Q: The target is a bacterial STAS/SEC14 domain-containing protein, with this sequence: MIKVLTNRIRRQTMSYTVTHNKNTNCILVSIEGELNLPLFVEMAKEVAHYFKEYGCRHVLNDLRHARLVESITDIYTMPKHASKIGITSSVKRALVVSGSFEEFHFLETVFVNQGNMVKMFNNINDAQQWLQSEAPHSY

The starting design is a 64-residue minibinder: MTAEEVAKEIKKTVPEALKVWHQIKNIDPKDPKKKKELKKLRKKLNEKLDKLVELRKKLKKAEQ

Co-folded model of the target and the binder:
């Protein structure tokens, strides 16, 4: 009985969705609740699968209803975990947030410092515009 | 190094990393006058975080 209920633990409090937007050829990841290292790894594996299926290299992470609940040390290890899964530095990742940026600003800093194309935004439209742009900020 | 000594070093190093992060957070990354300072601080932050990763490995081993 309880084992069946725990297998349904992909419920609203720890859940994410991964979808493909055909119009923008972008993977949309929506996260609701607490984002930690185990959820990040699970989500990254699904994103990598979608890269193979759709041939896209852009991810829009909708984090407006998420909270980053992880140690600075484990956040620091996230880019290497993603790289081992197949989400490499060539992947463009937008982070859409609301309210305080501090925890996601640290995450952005960690990823950028390790050579990844990550940028934080306050709204979906700006994130989509950046993902469609061919001029990375390093220019 | 004992588990107690490793834990003490972790407790010391976390605030040091956060101080470097605070310095980085206060710099406009588009300011060309701050580019060299920002690069130096980012390197320093990575060094502190690398140290924390290693200390946590040592702590896990010492507690086994």
């Amino acid at each position: 009985m309880i084992k069946v209920l725990t297998n349904r633990i992909r419920r609203q409090t720890m859940s994410y969705t991964v979808t493909h937007n055909k119009n923008t050829n972008c993977i949309l990841v929506s996260i609701e609740g607490e984002l930690n290292l185990p959820l990040f790894v699970e989500m990254a594996k699904e994103v990598a699968h979608y890269f193979k299926e759709y041939g896209c290299r852009h991810v829009l992470n909708d984090l407006r209803h998420a909270r980053l609940v992880e140690s600075i040390t484990d956040i620091y290890t996230m880019p290497k975990h993603a790289s081992k899964i197949g989400i490499t530095s060539s992947v463009k990742r937008a982070l859409v947030v609301s309210g305080s940026f501090e925890e996601f600003h640290f995450l952005e800093t960690v990823f950028v410092n390790q050579g990844n194309m990550v940028k934080m935004f306050n709204n979906i439209n700006d994130a989509q515009q950046w993902l469609q742009s061919e001029a990375p900020h390093s220019y | 190094m004992t588990a107690e000594e490793v834990a003490k070093e972790i407790k010391k190093t976390v605030p040091e990393a956060l101080k470097v992060w605070h310095q980085i957070k206060n710099i406009d990354p588009k300011d060309p006058k701050k580019k060299k300072e920002l690069k130096k601080l980012r390197k320093k932050l990575n060094e502190k975080l690398d140290k924390l990763v290693e200390l946590r490995k040592k702590l896990k081993k010492a507690e086994q």

A: Every structure described here, and every gain, loss or lack of change in binding, is a computational estimate rather than a measurement.

Q: Is the binder worse after L45F than it is at the start?

A: No, it is predicted to bind about the same. On the binder's second helix, L45 only grazes target F106, whereas phenylalanine rests against both F106 and V110. Binder V14 also picks up target I72, and binder R56 gains a hydrogen bond to target T73, but binder L49 loses its contact with F106. The gains and the loss may cancel, and the starting design remains the current lead.

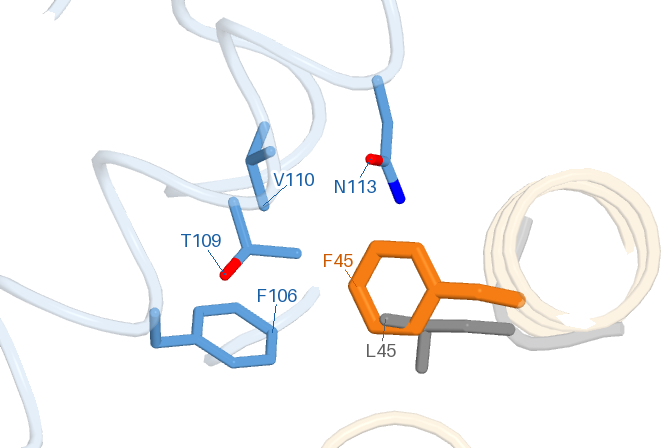
L45F is shown with the old side chain in gray, the new one in orange, and target F106, T109, V110 and N113 in blue. The close-ups each come from a single predicted structure, whose polar contacts are dashed; only those that persist from model to model count as bonds in the text.

Q: Is R42N something I'd regret ordering, binding-wise?

A: No, it improves predicted binding. Arginine at this second-helix position simply lies against target N113. Asparagine keeps that contact and adds a hydrogen bond, probably because its short amide is well placed to pair with the target's amide. R42N joins the current lead.

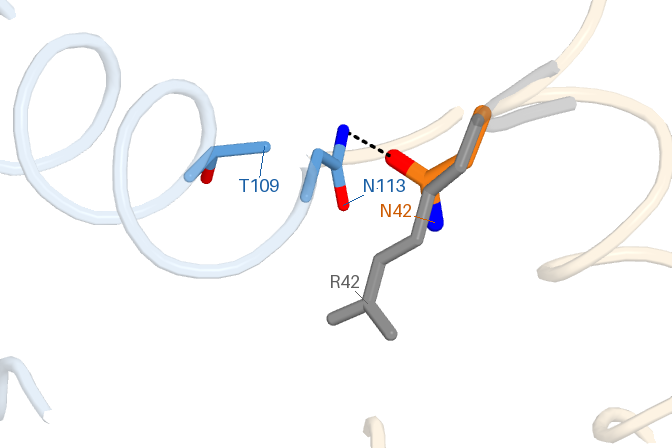
R42N is shown beside target T109 and N113.

Q: True or false: adding K25R makes the binder weaker.

A: False, it is predicted to become stronger. On the first helix, K25 touches target E102 and forms a salt bridge with it. Arginine preserves both interactions and also reaches target H105, while binder W21 gains a hydrogen bond to E102. The flat end of arginine may offer the histidine ring a better surface than lysine does. K25R is carried forward.

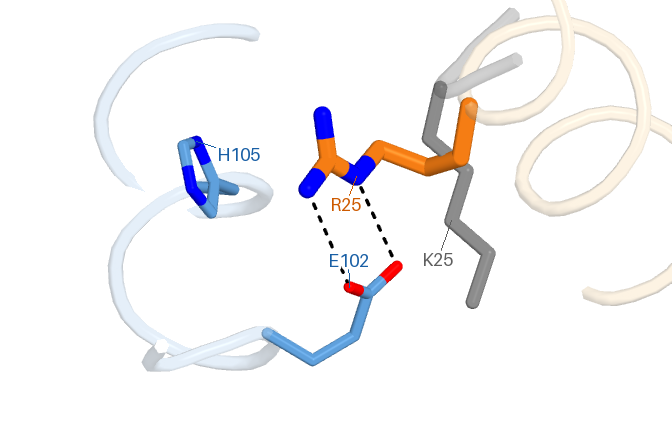
K25R is shown with target E102 and H105.

Q: Imagine a candidate that differs from this new lead only by L45F. How would its affinity compare?

A: Its predicted affinity is lower. Phenylalanine again turns a glancing contact with target F106 into packing against F106 and V110, and again binder L49 loses F106. This time binder W21 also loses its hydrogen bond to target E102, and binder R25 stops packing against that glutamate. Those extra losses may explain why a previously neutral mutation now hurts. L45 stays.

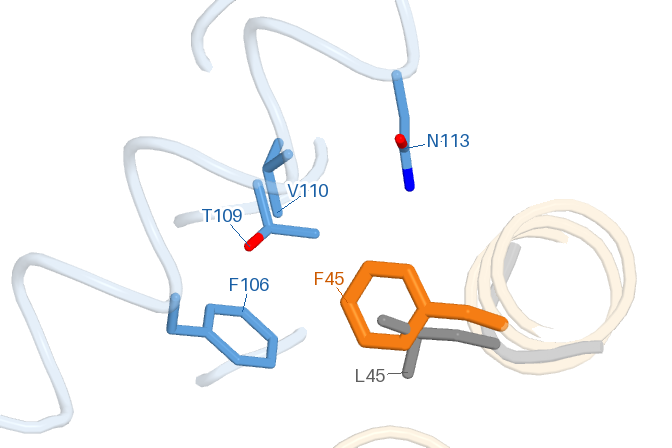
L45F is shown among target F106, T109, V110 and N113.

Q: How does V53I fare compared with the current lead?

A: It fares worse in the predictions. V53, on the second helix, sits against target Y76. Isoleucine keeps that contact and extends to target T73, but binder L52 loses its own contact with T73. The extra methyl group seems to compete with a neighbor for the same surface, so valine is kept.

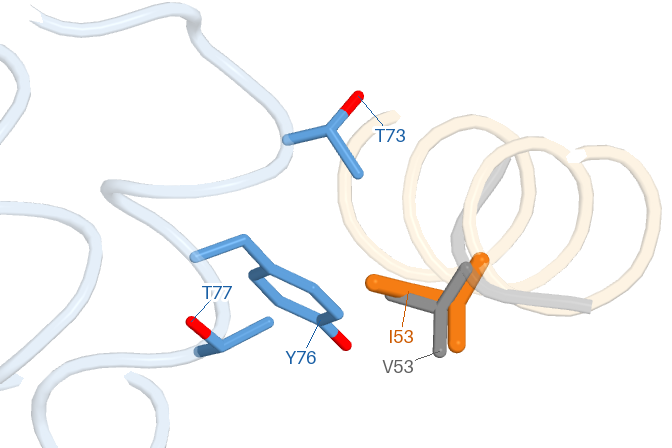
V53I is shown with target T73, Y76 and T77.

Q: Does W21Q leave the binder worse than the current lead?

A: Yes, it is predicted to bind far worse. From the first helix, W21 spreads across target E102, H105, F106 and T109 and donates a hydrogen bond to E102. The glutamine candidate cannot be placed reliably on the target, so its contacts are unknown. A flexible amide plausibly cannot replace the packing of a rigid aromatic ring here. The mutation is dropped.

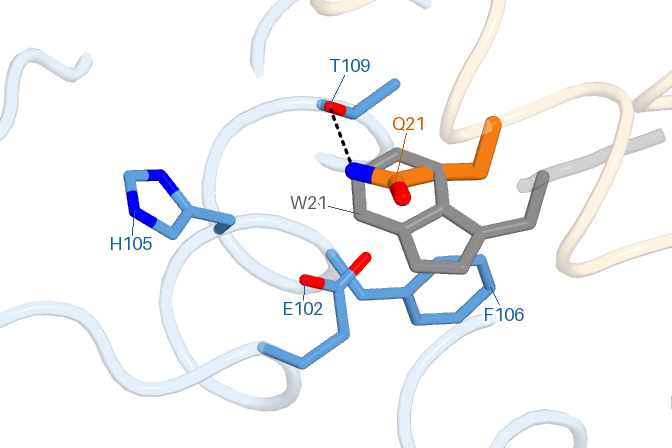
W21Q is shown with target E102, H105, F106 and T109.

Q: Would I regret ordering L52Y?

A: Probably; predicted binding gets much worse. L52, on the second helix, nestles against target I72 and T73, and with tyrosine there is no dependable bound arrangement. The likely difficulty is fitting a larger side chain with a polar tip into a space that suits leucine. The current lead keeps L52.

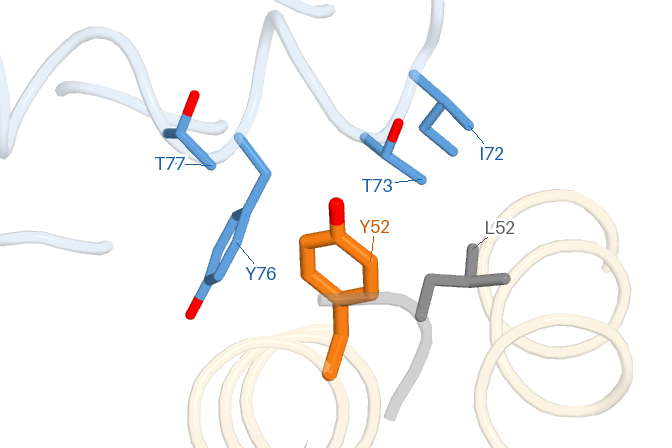
L52Y is shown near target I72, T73, Y76 and T77.

Q: True or false: L18S weakens binding to the target.

A: True, the modelled binding becomes far weaker. L18, on the first helix, makes a hydrophobic contact with target I72, whereas serine holds no lasting contact with the target. Being small and polar, it probably leaves part of that isoleucine uncovered. L18 is retained.

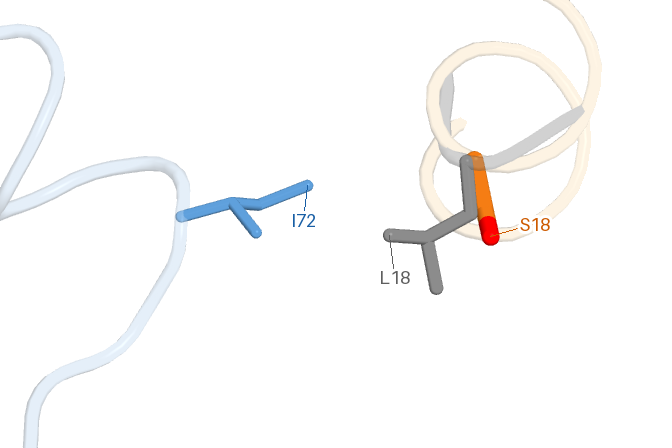
L18S is shown beside target I72.

Q: Suppose the only change from the current lead is R56K. How would affinity compare?

A: The computed affinity is roughly unchanged. R56, late in the second helix, forms a hydrogen bond to target S71, leans on T73 and makes a salt bridge with D74. Lysine keeps only the salt bridge, which suggests that the other interactions add little here. With no clear gain, arginine stays.

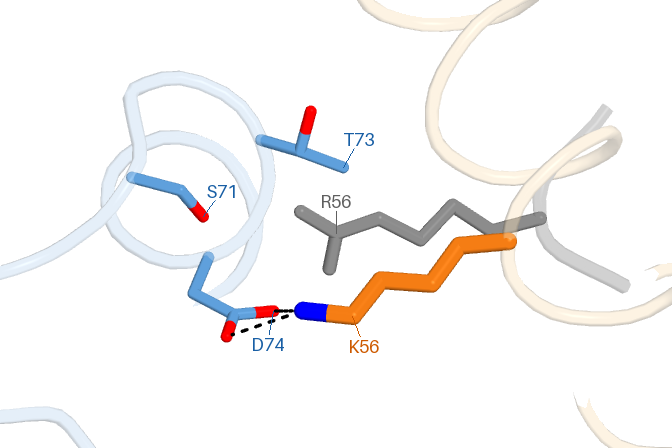
R56K is shown with target S71, T73 and D74.

Q: Briefly, how does the K36N candidate fare against the target?

A: It is predicted to fare about as well as the current lead. Neither lysine nor asparagine at this second-helix position makes a persistent contact with the target, so there is apparently little at the interface to gain or lose. K36N is not carried forward.

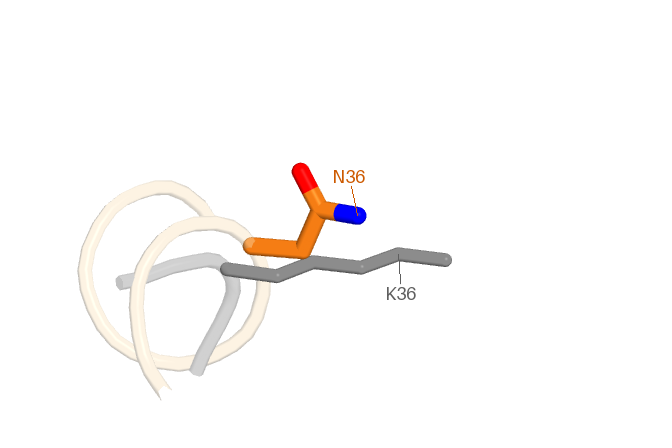
K36N is shown with no target residue close enough to be drawn.

Q: Is the binder worse after R25Y?

A: No, it is predicted to bind better. Tyrosine gives up arginine's salt bridge with target E102 but still lies against E102 and H105, and nearby on the first helix, binder H22 gains a hydrogen bond to E102. Taken with K25R, this suggests that a broad, flat group matters more at position 25 than a positive charge, at least when the glutamate finds another polar partner. Y25 replaces R25 in the current lead, alongside N42.

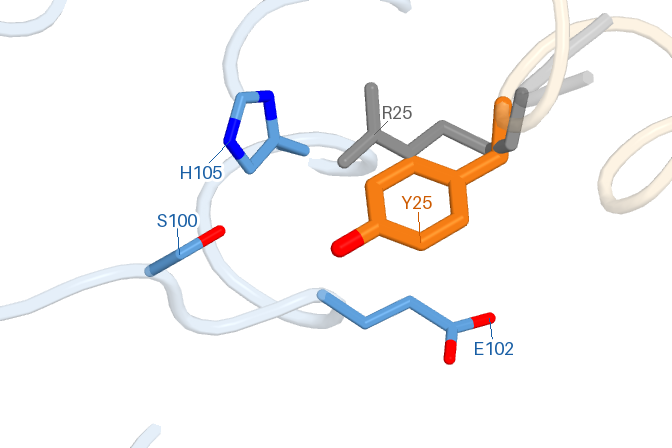
R25Y is shown with target S100, E102 and H105.

Q: As far as binding goes, is L49T an order I'd regret?

A: Probably; binding is expected to fall sharply. L49, on the second helix, touches target I72, Y76 and F106, bridging hydrophobic residues from two helical stretches. The threonine candidate has no trustworthy placement on the target. Threonine is shorter, more polar and branched next to the backbone, and any of these could spoil that bridge. L49 stays.

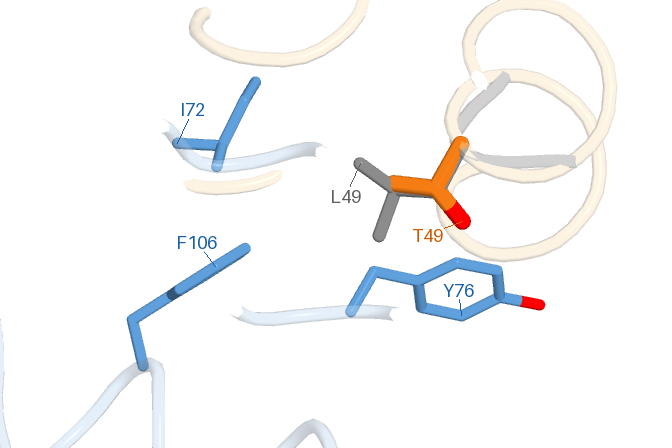
The L49T candidate is laid onto the earlier design's pose, with target I72, Y76 and F106.

Q: True or false: W21H makes this a weaker binder.

A: False, the prediction is a stronger binder. Histidine loses tryptophan's contact with target T109 and its hydrogen bond to E102, but still fits against E102, H105 and F106. It adds hydrogen bonds to target H105 and the backbone of F106, and binder Y25 now reaches target F101. Since glutamine does so poorly at this first-helix position, polarity alone is an unlikely explanation. A compact ring that both packs and places hydrogen bonds seems to be what helps. W21H enters the current lead.

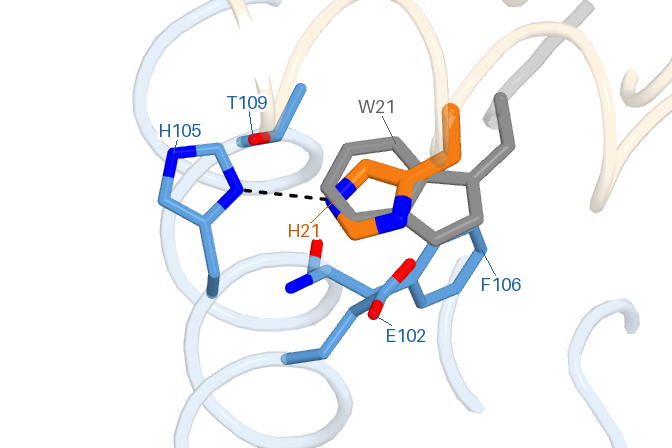
W21H is shown with target E102, H105, F106 and T109.

Q: Picture this updated lead with R56K as its only difference. Where would its affinity stand?

A: It is comparable in the predictions. In this design, both arginine and lysine touch target T73 and form a salt bridge with D74. Either positive side chain appears adequate, as before, and the current lead keeps R56.

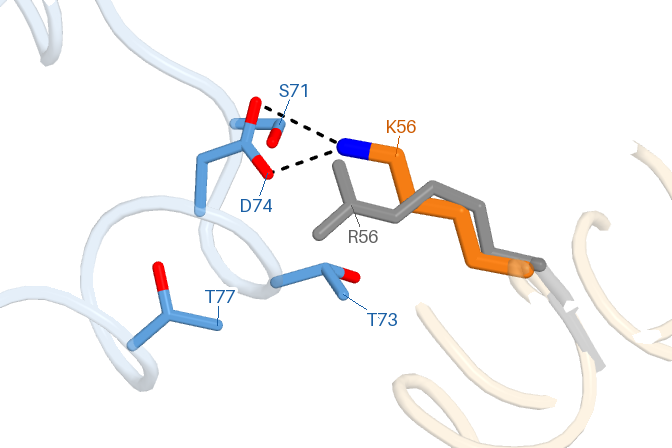
R56K is shown near target S71, T73, D74 and T77.

Q: Could you say how L52Y fares when made in the current lead?

A: It fares far worse, by prediction. Leucine still sits against target I72 and T73, and the tyrosine candidate again yields no reliable complex. The changes on the binder's first helix apparently do nothing to make this second-helix site more tolerant. The mutation is set aside.

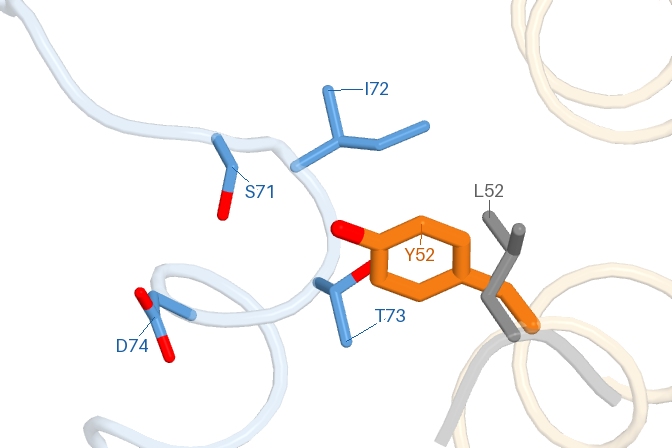
The L52Y candidate is overlaid on the earlier design's pose, with target S71, I72, T73 and D74.

Q: Is the binder worse than the current lead after L52R?

A: Yes, its predicted binding is far worse. No credible bound structure emerges to show what replaces leucine's contacts with target I72 and T73. Arginine and tyrosine are both longer and more polar than leucine, so the site seems to prefer a compact hydrophobic group, though size and polarity cannot be separated here. L52 remains.

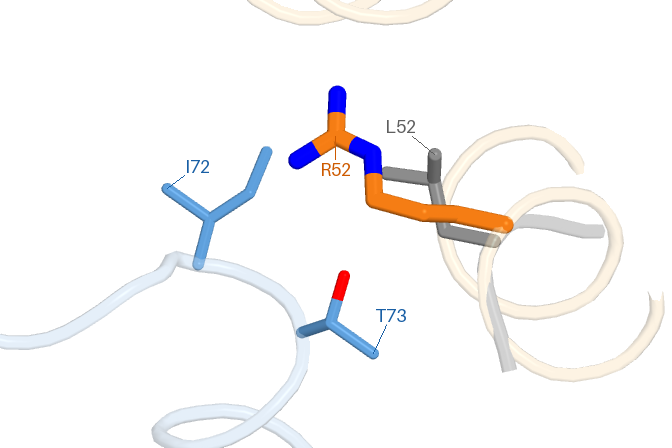
The L52R candidate is laid onto the earlier design's pose, beside target I72 and T73.

Q: Would I be sorry to have ordered L49I?

A: Probably; modelled binding gets much worse. Leucine spans target I72, Y76 and F106, while the isoleucine candidate's position on the target is too uncertain for contacts to explain the loss. The two side chains match in size and are both hydrophobic, which points to shape. Isoleucine, like threonine, branches next to the backbone and may be unable to reach across the same surface. L49 is kept.

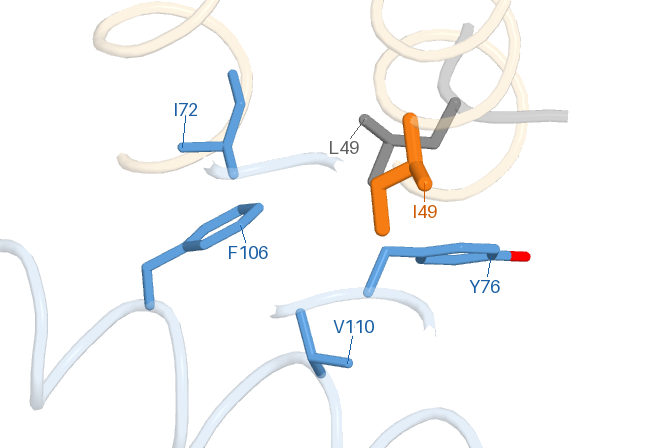
L49I is shown with target I72, Y76, F106 and V110.

Q: Which design comes out best overall?

A: It is the one carrying W21H, K25Y (reached through K25R) and R42N. It is predicted to bind far better than the starting design, and its interface is modelled with confidence. Its sequence is: MTAEEVAKEIKKTVPEALKVHHQIYNIDPKDPKKKKELKKLNKKLNEKLDKLVELRKKLKKAEQ

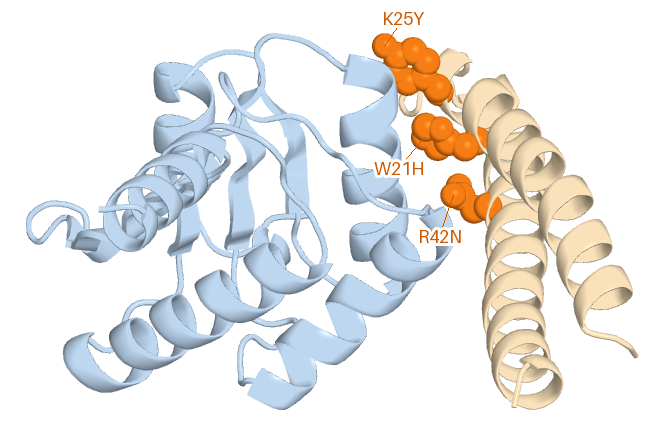
The whole final complex is shown with the target in pale blue, the binder in pale orange, and the side chains that differ from the start as orange spheres.

Q: What does this target want from a binder?

A: The predictions favor a closely fitted hydrophobic center. Binder L18, L49 and L52 gather around target I72, joined by binder V14, with L49 also reaching target Y76 and F106. Binder V53 rests against Y76, and binder D50 forms a hydrogen bond to it, though no mutation tests D50 or V14.

Beside that center, they favor rings on the binder's first helix: histidine at 21 to pack and form hydrogen bonds at target H105 and F106, and tyrosine at 25 to cover target F101, E102 and H105, with binder H22 as a polar partner for E102. On the second helix, they favor asparagine at 42 to pair with target N113, and accept either arginine or lysine at 56, opposite target D74.

The largest predicted losses come from serine at binder position 18, glutamine at 21, threonine or isoleucine at 49, and tyrosine or arginine at 52. Extra bulk at 45 or 53 is also best avoided, since in these models each larger side chain gains contact while a neighbor loses it, and predicted binding stays level or falls.